The target was a phage protein from Acetobacteraceae, and the sequence used may represent only one of its domains. The binder was a helical miniprotein of 68 residues. All structures and effects on binding described here came from computational prediction, with no laboratory test behind them.

Target sequence: MSNIPDSITLDDGRKLTLRELDPGDQLDLIEAAGSAMNSEAAGAWMGYAQMIASVTAIDDVPEQMPITKEEIKKLARKLGNAGVLAVQRTLYPEKQKEPGVADGSLSEEAATAKN

Starting binder sequence: SSLSPAFQRRVGMYFFYFAQGKLSREDVEELERELEEMEPENELEREYLRHMKKFAKFMKKELEKQEQ

In silico complex, binder last:
Amino acid sequence: MSNIPDSITLDDGRKLTLRELDPGDQLDLIEAAGSAMNSEAAGAWMGYAQMIASVTAIDDVPEQMPITKEEIKKLARKLGNAGVLAVQRTLYPEKQKEPGVADGSLSEEAATAKN
Amino acid sequence: SSLSPAFQRRVGMYFFYFAQGKLSREDVEELERELEEMEPENELEREYLRHMKKFAKFMKKELEKQEQ
């Protein structure tokens, strides 16, 4: 996988500055999950938290690395659905439907629109 | 290092897809193999890998339950 862009611009005009997380950052997020890491919720939380924590600034106003559940939620709320989706598309680019959905559906663009 | 930022993002993607019910058991088995082949260069990477291996095993077990 290639590097991510330094920033992205949302349809609403906001600019999000992004960063790569290192293993120390990842461990901070694991600690923030707490007991959730021992349950089914761990996957949902870690995938989500990684996206949120990758945002280092909004319109050039710095955001601190969120290291608690409350900080993750607060930043996620600040980003809103549009912000989180934009980060998701950037960090987790959708492949052609190779993993289990290759030819059973419409084109990538049409399939994304239905979801 | 084998724990590139790109690999770490891909692991996060696996978490995300697992939570959405979009991950197959075969996907998780492939991730397990990749994790076992990783060579950590320091204690932080080693601890990170330990957690990721544990979770991959959990995901596989959960997906096996869904096949029954």

The site was largely helical, taking in the target stretches from Pro23 to Ile30 and from Ser39 to Met51, along with Gln88. Loop residues such as Ile4, Glu20 and Tyr92 completed it. The binder met this surface with its first and third helices. A script chose the replacements, and each design was built on and compared with the parent, meaning the best design up to that point.

## Design 1: positions 15, 45, 48 and 51

Scoring p.Phe15His/p.Glu45Asp/p.Tyr48Arg/p.His51Arg gave a verdict of a large predicted loss. In the parent, Phe15 lay against target Gly43 and Met46, while Glu45, Tyr48 and His51 of the third helix met target Pro23, Gln26 and Ile30, respectively. The variant could not be placed reliably on the target. Putting polar or charged groups on this mostly nonpolar surface may have been costly, but no single replacement could be blamed. The starting design remained the parent.

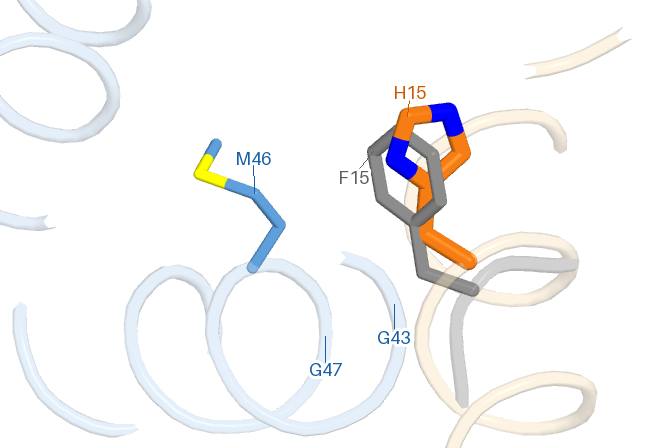
The p.Phe15His replacement laid onto the parent's pose near target Gly43, Met46 and Gly47, with the old side chain gray, the new one orange and target residues blue. In every panel, a dashed line is a polar contact in that particular model; only those that persist from model to model count as bonds in the text.

## Design 2: positions 8 and 13

In this binder, p.Gln8Lys/p.Met13Arg sharply reduced predicted binding and was dropped. In the first helix, Gln8 had rested on target Pro23 and hydrogen-bonded to target Gln26, and Met13 had lain against target Tyr92. No trustworthy binding mode emerged for the variant. Both replacements brought positive charge to uncharged partners, a plausible source of the loss.

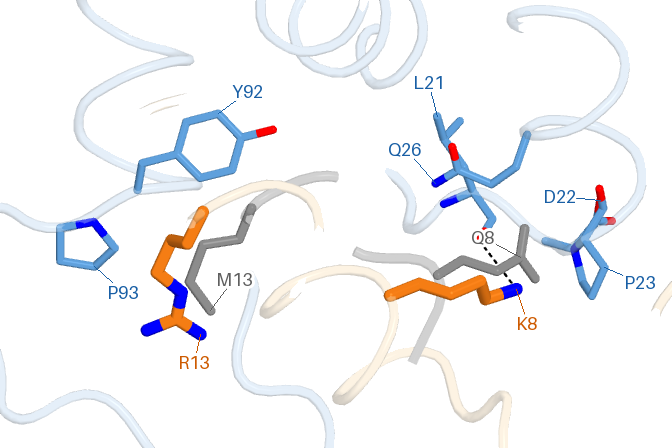
The p.Gln8Lys/p.Met13Arg replacements with target Pro23, Gln26 and Tyr92.

## Design 3: positions 9, 55, 58 and 62

Per the model, p.Arg9Lys/p.Phe55Glu/p.Phe58Tyr/p.Glu62Ser probably lowered affinity for the target by a wide margin. Arg9 had formed a salt bridge with target Glu20, touched target Ile4 and hydrogen-bonded to the backbone of target Ser2. Along the third helix, Phe55 had covered target Ala42 and Gly43, Phe58 had met target Ser39 and Glu40, and Glu62 had sat near the like charge of that same glutamate.

The variant's position was too uncertain to assign new contacts. Lysine offers fewer hydrogen-bond donors than arginine, and glutamate is a poor cover for alanine and glycine, so either could have contributed. The set was discarded.

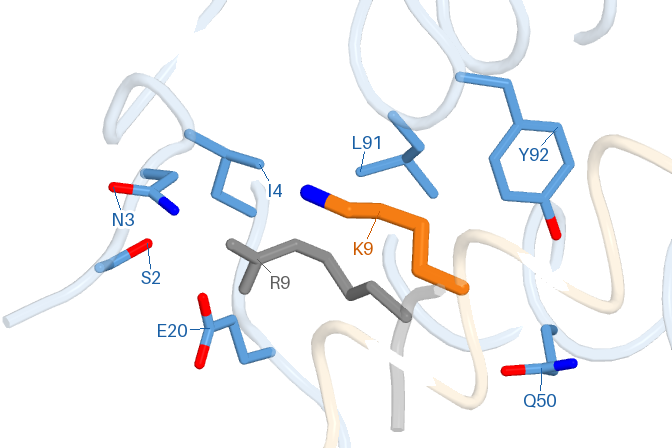
The p.Arg9Lys replacement with target Ser2, Ile4 and Glu20.

## Design 4: position 9

When p.Arg9Phe was modeled, the complex with the target was strongly destabilized. It yielded no dependable pose, and Arg9 stayed. Phenylalanine can supply neither the salt bridge to target Glu20 nor the side-chain hydrogen bond to target Ser2. Since this was a lone replacement, it showed that the position mattered, probably through arginine's charge and hydrogen bonding.

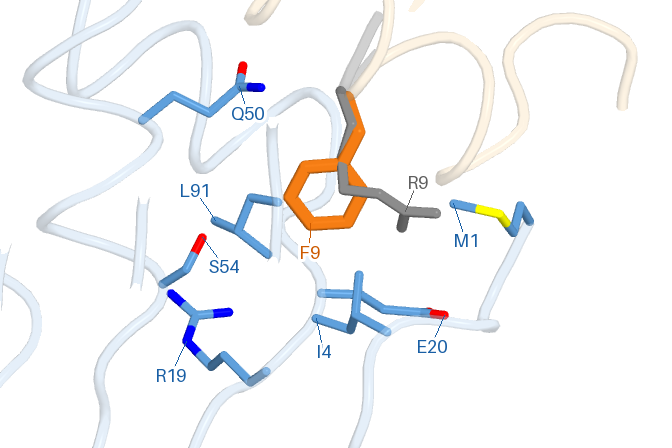
The p.Arg9Phe replacement with target Ile4, Glu20, Gln50 and Leu91.

## Design 5: positions 17 and 55

Computed against the parent, p.Tyr17Gln/p.Phe55Arg was negative for binding and was not kept. Tyr17, in the first helix, had only grazed target Tyr92, Pro93 and Glu94, and glutamine found no consistent partner. Arg55 retained the contact with target Ala42 but gave up target Gly43. A flat ring probably covered these small residues better than a flexible, charged chain, though the change at 17 may also have cost something.

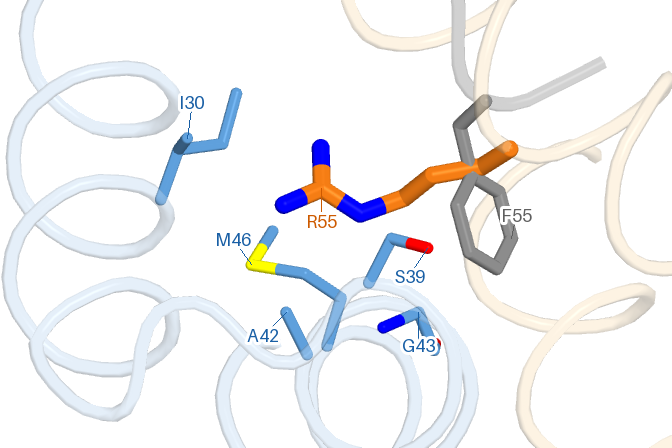
The p.Phe55Arg replacement with target Ala42, Gly43 and Met46.

## Design 6: position 8

The verdict on p.Gln8Ile was a predicted gain. Isoleucine gave up glutamine's hydrogen bond to target Gln26 but nestled against target Asp22, Pro23 and Gln26, and binder Tyr48 also reached target Pro23. Nonpolar packing around the proline ring appeared to be worth more than the hydrogen bond, a reading consistent with the loss in design 2, which had lysine here. This design became the parent.

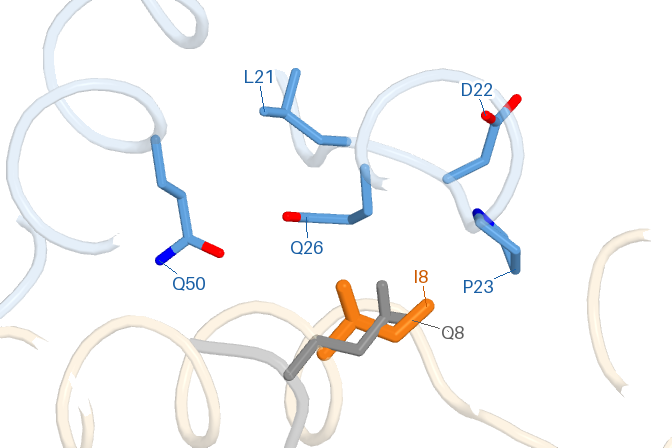
The p.Gln8Ile replacement with target Asp22, Pro23 and Gln26.

## Design 7: positions 13 and 45

In this binder, p.Met13Phe/p.Glu45Ala greatly reduced predicted binding and was set aside. Phe13 kept methionine's contact with target Tyr92 and added target Lys95, while Ala45 still touched target Pro23. Elsewhere, binder Tyr48 gained target Leu27, and binder Arg9 lost a backbone hydrogen bond it had made with target Gln50 in the parent. These modest shifts did not explain so large a drop.

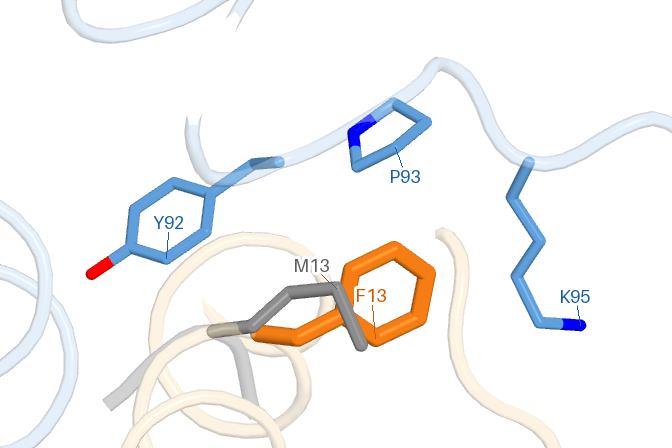
The p.Met13Phe replacement with target Tyr92, Pro93 and Lys95.

## Design 8: positions 10 and 44

Per the model, p.Arg10Tyr/p.Leu44Arg probably lowered affinity, so the parent stood. Arg10, in the first helix, had touched target Met1, whereas tyrosine made no lasting contact. Near the start of the third helix, Arg44 lay against target Leu27 just as leucine had. The lost contact or the new positive charge could have been responsible.

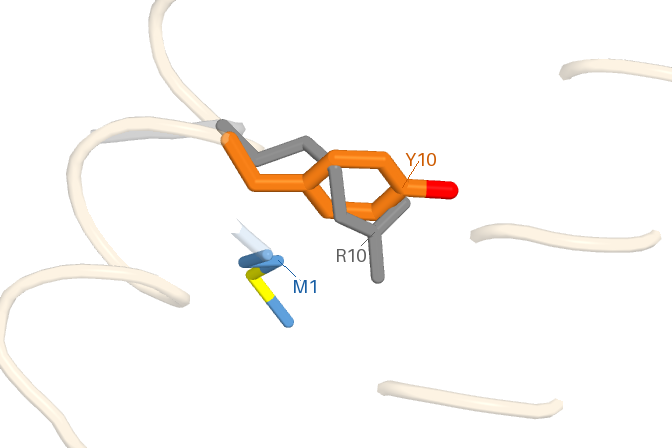
The p.Arg10Tyr replacement with target Met1.

## Design 9: positions 52 and 58

When p.Met52Trp/p.Phe58Gln was modeled, the complex was heavily destabilized, and neither replacement was retained. Met52, in the third helix, had only brushed target Ile30. Tryptophan reached target Met46, while binder Phe15 lost its contact with that residue, suggesting that the bulky ring had displaced it. Gln58 also failed to hold phenylalanine's contacts with target Ser39 and Glu40.

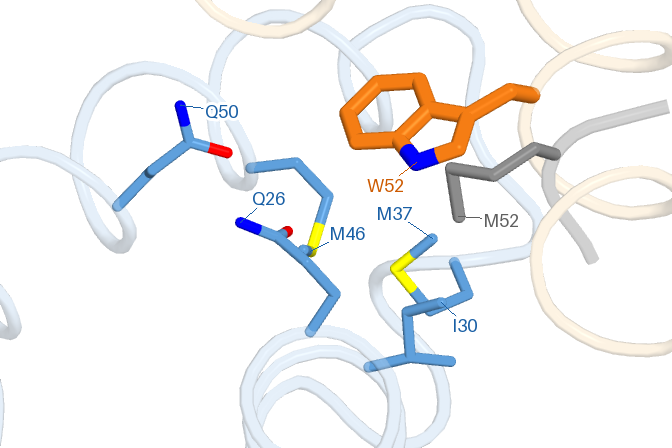
The p.Met52Trp replacement with target Ile30 and Met46.

## Design 10: positions 42 and 44

Computed against the parent, p.Asn42Thr/p.Leu44Asp was positive for binding. Binder position 42 lay in a loop and had no stable target contact with either residue. Asp44 kept leucine's contact with target Leu27 and added target Gly24. Threonine and aspartate are both common around the start of a helix, so the pair may have steadied the third helix, although their effects were not separated. Both entered the new parent.

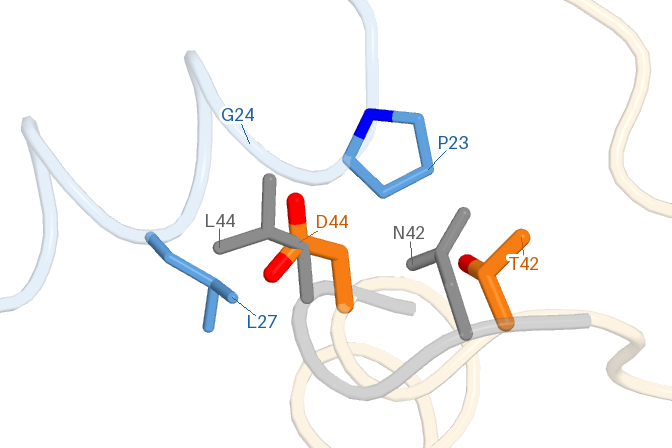
The p.Asn42Thr/p.Leu44Asp replacements with target Pro23, Gly24 and Leu27.

## Design 11: positions 18, 22, 55 and 58

Scoring p.Phe18Trp/p.Lys22Glu/p.Phe55Tyr/p.Phe58Gln returned a predicted gain. In the first helix, Trp18 reached target Glu40, where phenylalanine had made no regular contact. In the following loop, Glu22 traded lysine's salt bridge with target Glu94 for a backbone hydrogen bond with target Lys95. Tyr55 kept target Ala42 and Gly43 and extended to target Ser39 and Met46. Gln58 touched target Ser39 and Glu40, where the parent's phenylalanine had met only Glu40. Binder Met52 settled against target Ile30, while binder Tyr48 left target Pro23.

Broader coverage around target Ser39 and Glu40 may explain the gain, but the credit belonged to the group. Gln58 had made no such contacts in design 9, so its fit seemed to depend on its neighbors. All four replacements were carried forward.

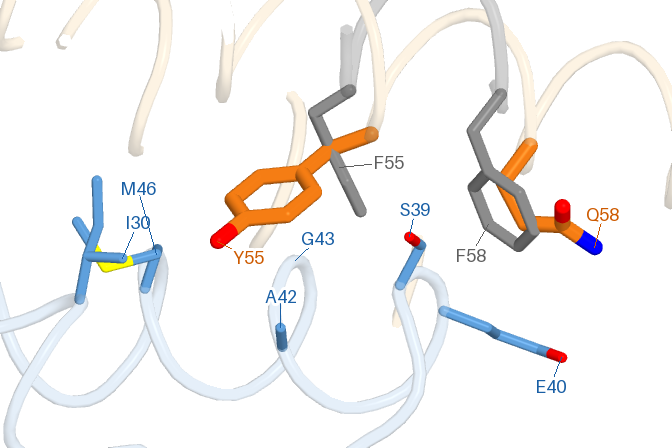
The p.Phe55Tyr/p.Phe58Gln replacements with target Ser39, Glu40, Ala42, Gly43 and Met46.

## Design 12: positions 9, 19, 55 and 58

In this binder, p.Arg9Phe/p.Ala19Arg/p.Tyr55Phe/p.Gln58Glu reduced predicted binding severely and was rejected. Phe9 lay against target Ile4, Glu20, Gln50 and Ser54, but the salt bridge to Glu20 and the contact with target Leu91 were gone. Arg19 touched target Ala44, as alanine had. Phe55 surrendered target Ser39 and Met46, and Glu58 lost its contacts, perhaps repelled by target Glu40. Small gains by binder Ala6, Tyr17 and Trp18 did not compensate. The result agreed with design 4, where p.Arg9Phe alone caused a large predicted loss.

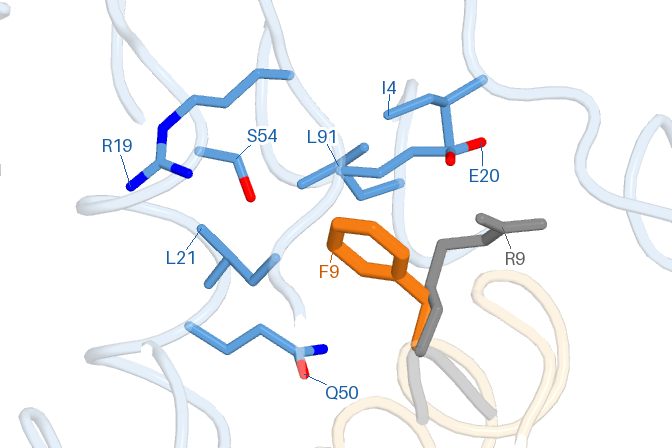
The p.Arg9Phe replacement with target Ile4, Glu20, Gln50 and Ser54.

## Design 13: positions 16, 17, 45 and 58

Per the model, p.Phe16Met/p.Tyr17Leu/p.Glu45Arg/p.Gln58Asn probably lowered affinity substantially, leaving the parent unchanged. Phe16, in the first helix, had sat among target Gly47, Met51, Gln88 and Tyr92, and methionine kept only Met51 and Tyr92. Leu17 could not reproduce tyrosine's hydrogen bonds to the backbone of target Tyr92 and Pro93. Arg45 still met target Pro23, but the shorter Asn58 no longer held target Ser39 and Glu40. The loss may have accumulated across several of these sites.

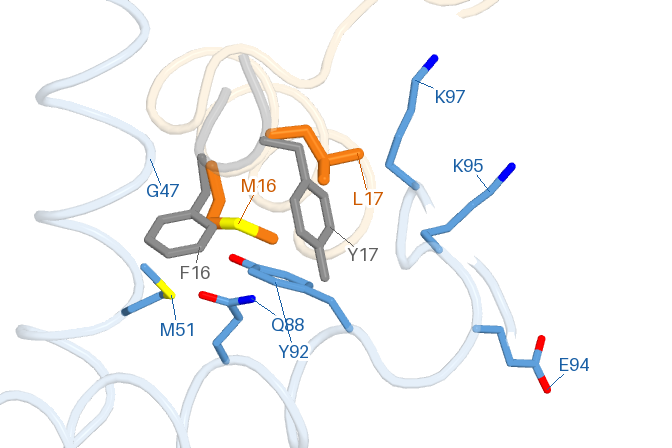
The p.Phe16Met/p.Tyr17Leu replacements with target Gly47, Met51, Gln88, Tyr92 and Lys95.

## Design 14: position 16

When p.Phe16Ile was modeled, the complex was destabilized, and Phe16 was kept. Isoleucine touched target Gly47 and Tyr92 but missed target Met51 and Gln88. Binder Tyr17 shifted its hydrogen bond from target Tyr92 to Lys95, binder Arg9 lost its bond with target Gln50, and binder Trp18 left target Glu40. Hydrophobicity alone seemed insufficient here without the reach and flat shape of a ring.

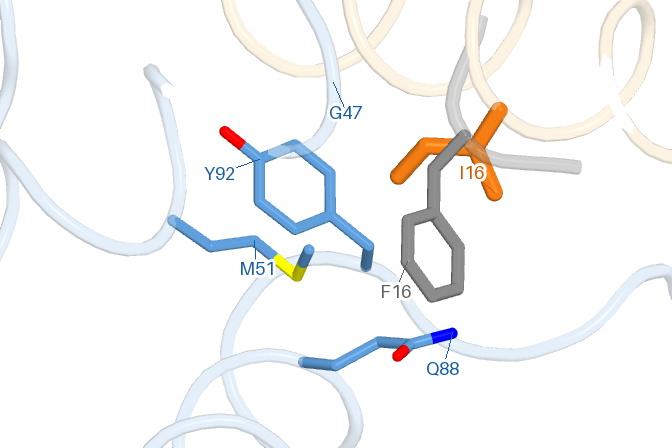
The p.Phe16Ile replacement with target Gly47, Met51, Gln88 and Tyr92.

## Design 15: positions 15 and 44

Computed against the parent, p.Phe15Tyr/p.Asp44Glu was strongly negative for binding and was abandoned. Tyr15 touched target Gly43 as phenylalanine had. Glu44 kept target Leu27 but lost the contact aspartate made with target Pro23 in this parent. Binder Trp18 lost target Glu40, and binder Tyr55 and Gln58 both lost target Ser39. The added hydroxyl at 15 may have nudged this end of the interface apart, but the longer acid at 44 could not be excluded.

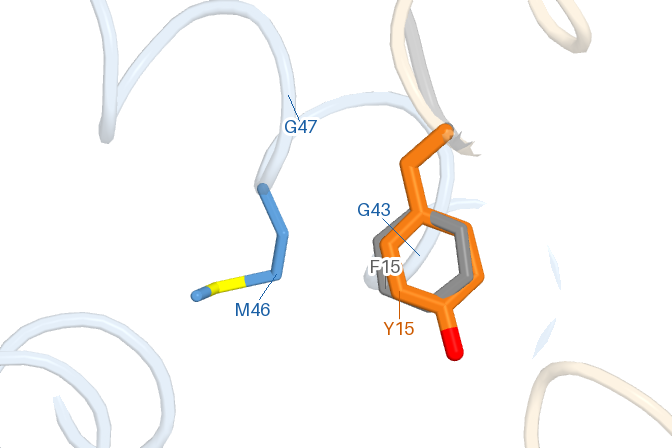
The p.Phe15Tyr replacement with target Gly43, Met46 and Gly47.

## Design 16: position 16

The predicted verdict on p.Phe16Tyr was neutral, and the parent was retained. Tyrosine preserved the ring's contacts with target Gly47, Met51, Gln88 and Tyr92, added target Tyr48 and hydrogen-bonded to Gln88. The new bond may only have repaid the cost of taking the hydroxyl out of water.

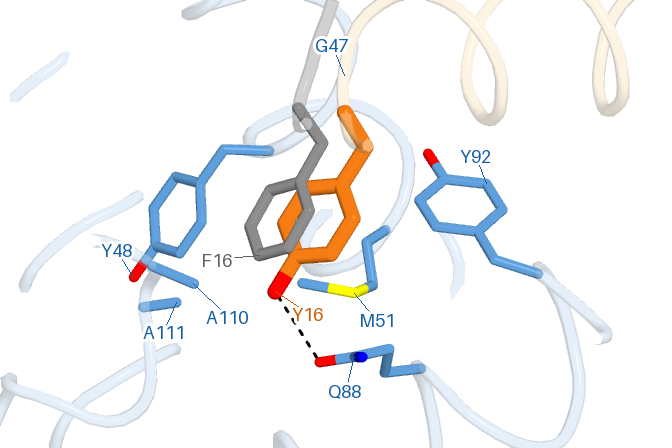
The p.Phe16Tyr replacement with target Gly47, Tyr48, Met51, Gln88 and Tyr92.

## Design 17: position 16

In this binder, p.Phe16Ser reduced predicted binding and was not adopted. Of phenylalanine's partners, serine kept only target Tyr92. Binder Arg9 lost target Gln50 and Leu91, and binder Phe15 lost target Gly43. As with isoleucine, removing the ring appeared to underfill the pocket and unsettle neighboring contacts.

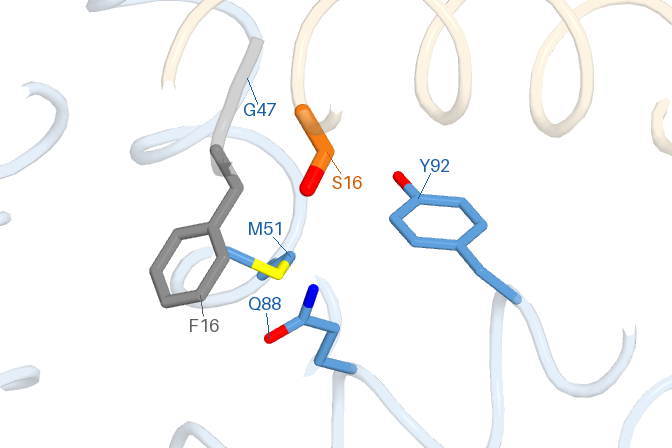
The p.Phe16Ser replacement with target Gly47, Met51, Gln88 and Tyr92.

## Design 18: positions 16 and 62

Per the model, p.Phe16Tyr/p.Glu62Lys probably left affinity about the same, and it did not displace the parent. Tyr16 again filled the pocket and hydrogen-bonded to target Gln88. Lys62 turned a like-charge pairing with target Glu40 into a salt bridge, while binder Gln58 lost that glutamate and binder Met52 lost target Ile30. Since p.Phe16Tyr alone was also neutral, the salt bridge brought no evident benefit, perhaps because those losses offset it.

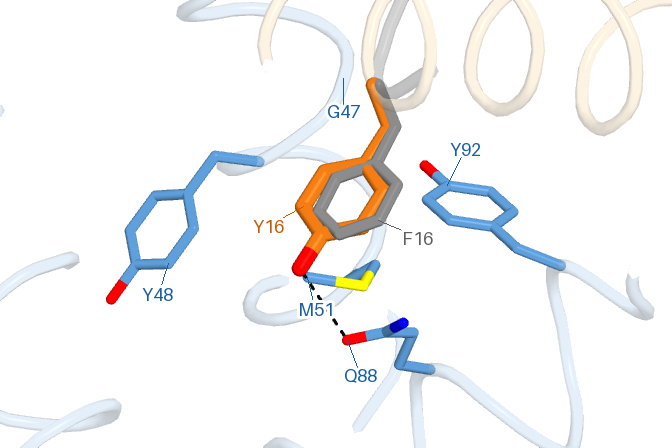
The p.Phe16Tyr replacement with target Gly47, Met51, Gln88 and Tyr92.

## What the predictions favored

Design 11 was the best overall, carrying p.Gln8Ile/p.Phe18Trp/p.Lys22Glu/p.Asn42Thr/p.Leu44Asp/p.Phe55Tyr/p.Phe58Gln. Its predicted binding was far better than that of the starting design, and its interface was modeled with confidence.

Final binder sequence: SSLSPAFIRRVGMYFFYWAQGELSREDVEELERELEEMEPETEDEREYLRHMKKYAKQMKKELEKQEQ

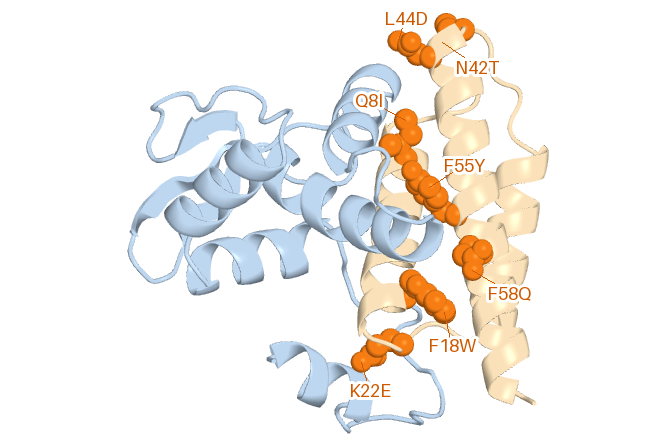
The whole final complex, with the target pale blue, the binder pale orange and side chains that differ from the start as orange spheres.

Single replacements gave the firmest evidence, all in the binder's first helix. The predictions favored nonpolar isoleucine at 8 against target Pro23, arginine at 9 paired with target Glu20, and phenylalanine or tyrosine at 16 among target Gly47, Met51, Gln88 and Tyr92.

Combined replacements gave weaker support to the binder's Met13 against target Tyr92, Phe15 over target Gly43, Tyr17 bonding to the target backbone and Trp18 beside target Glu40. In the third helix, they favored a short aspartate at 44 near target Pro23 and Leu27, tyrosine at 55 spanning target Ser39 to Met46, and glutamine at 58 alongside it.

The predictions argued most clearly against phenylalanine at binder position 9 and against losing the ring at 16. Less certainly, they disfavored positive charge at 8 or 13, polar rings at 15, tryptophan at 52 and either charge at 55. An extra hydrogen bond at 16 or salt bridge at 62 did not by itself improve predicted binding.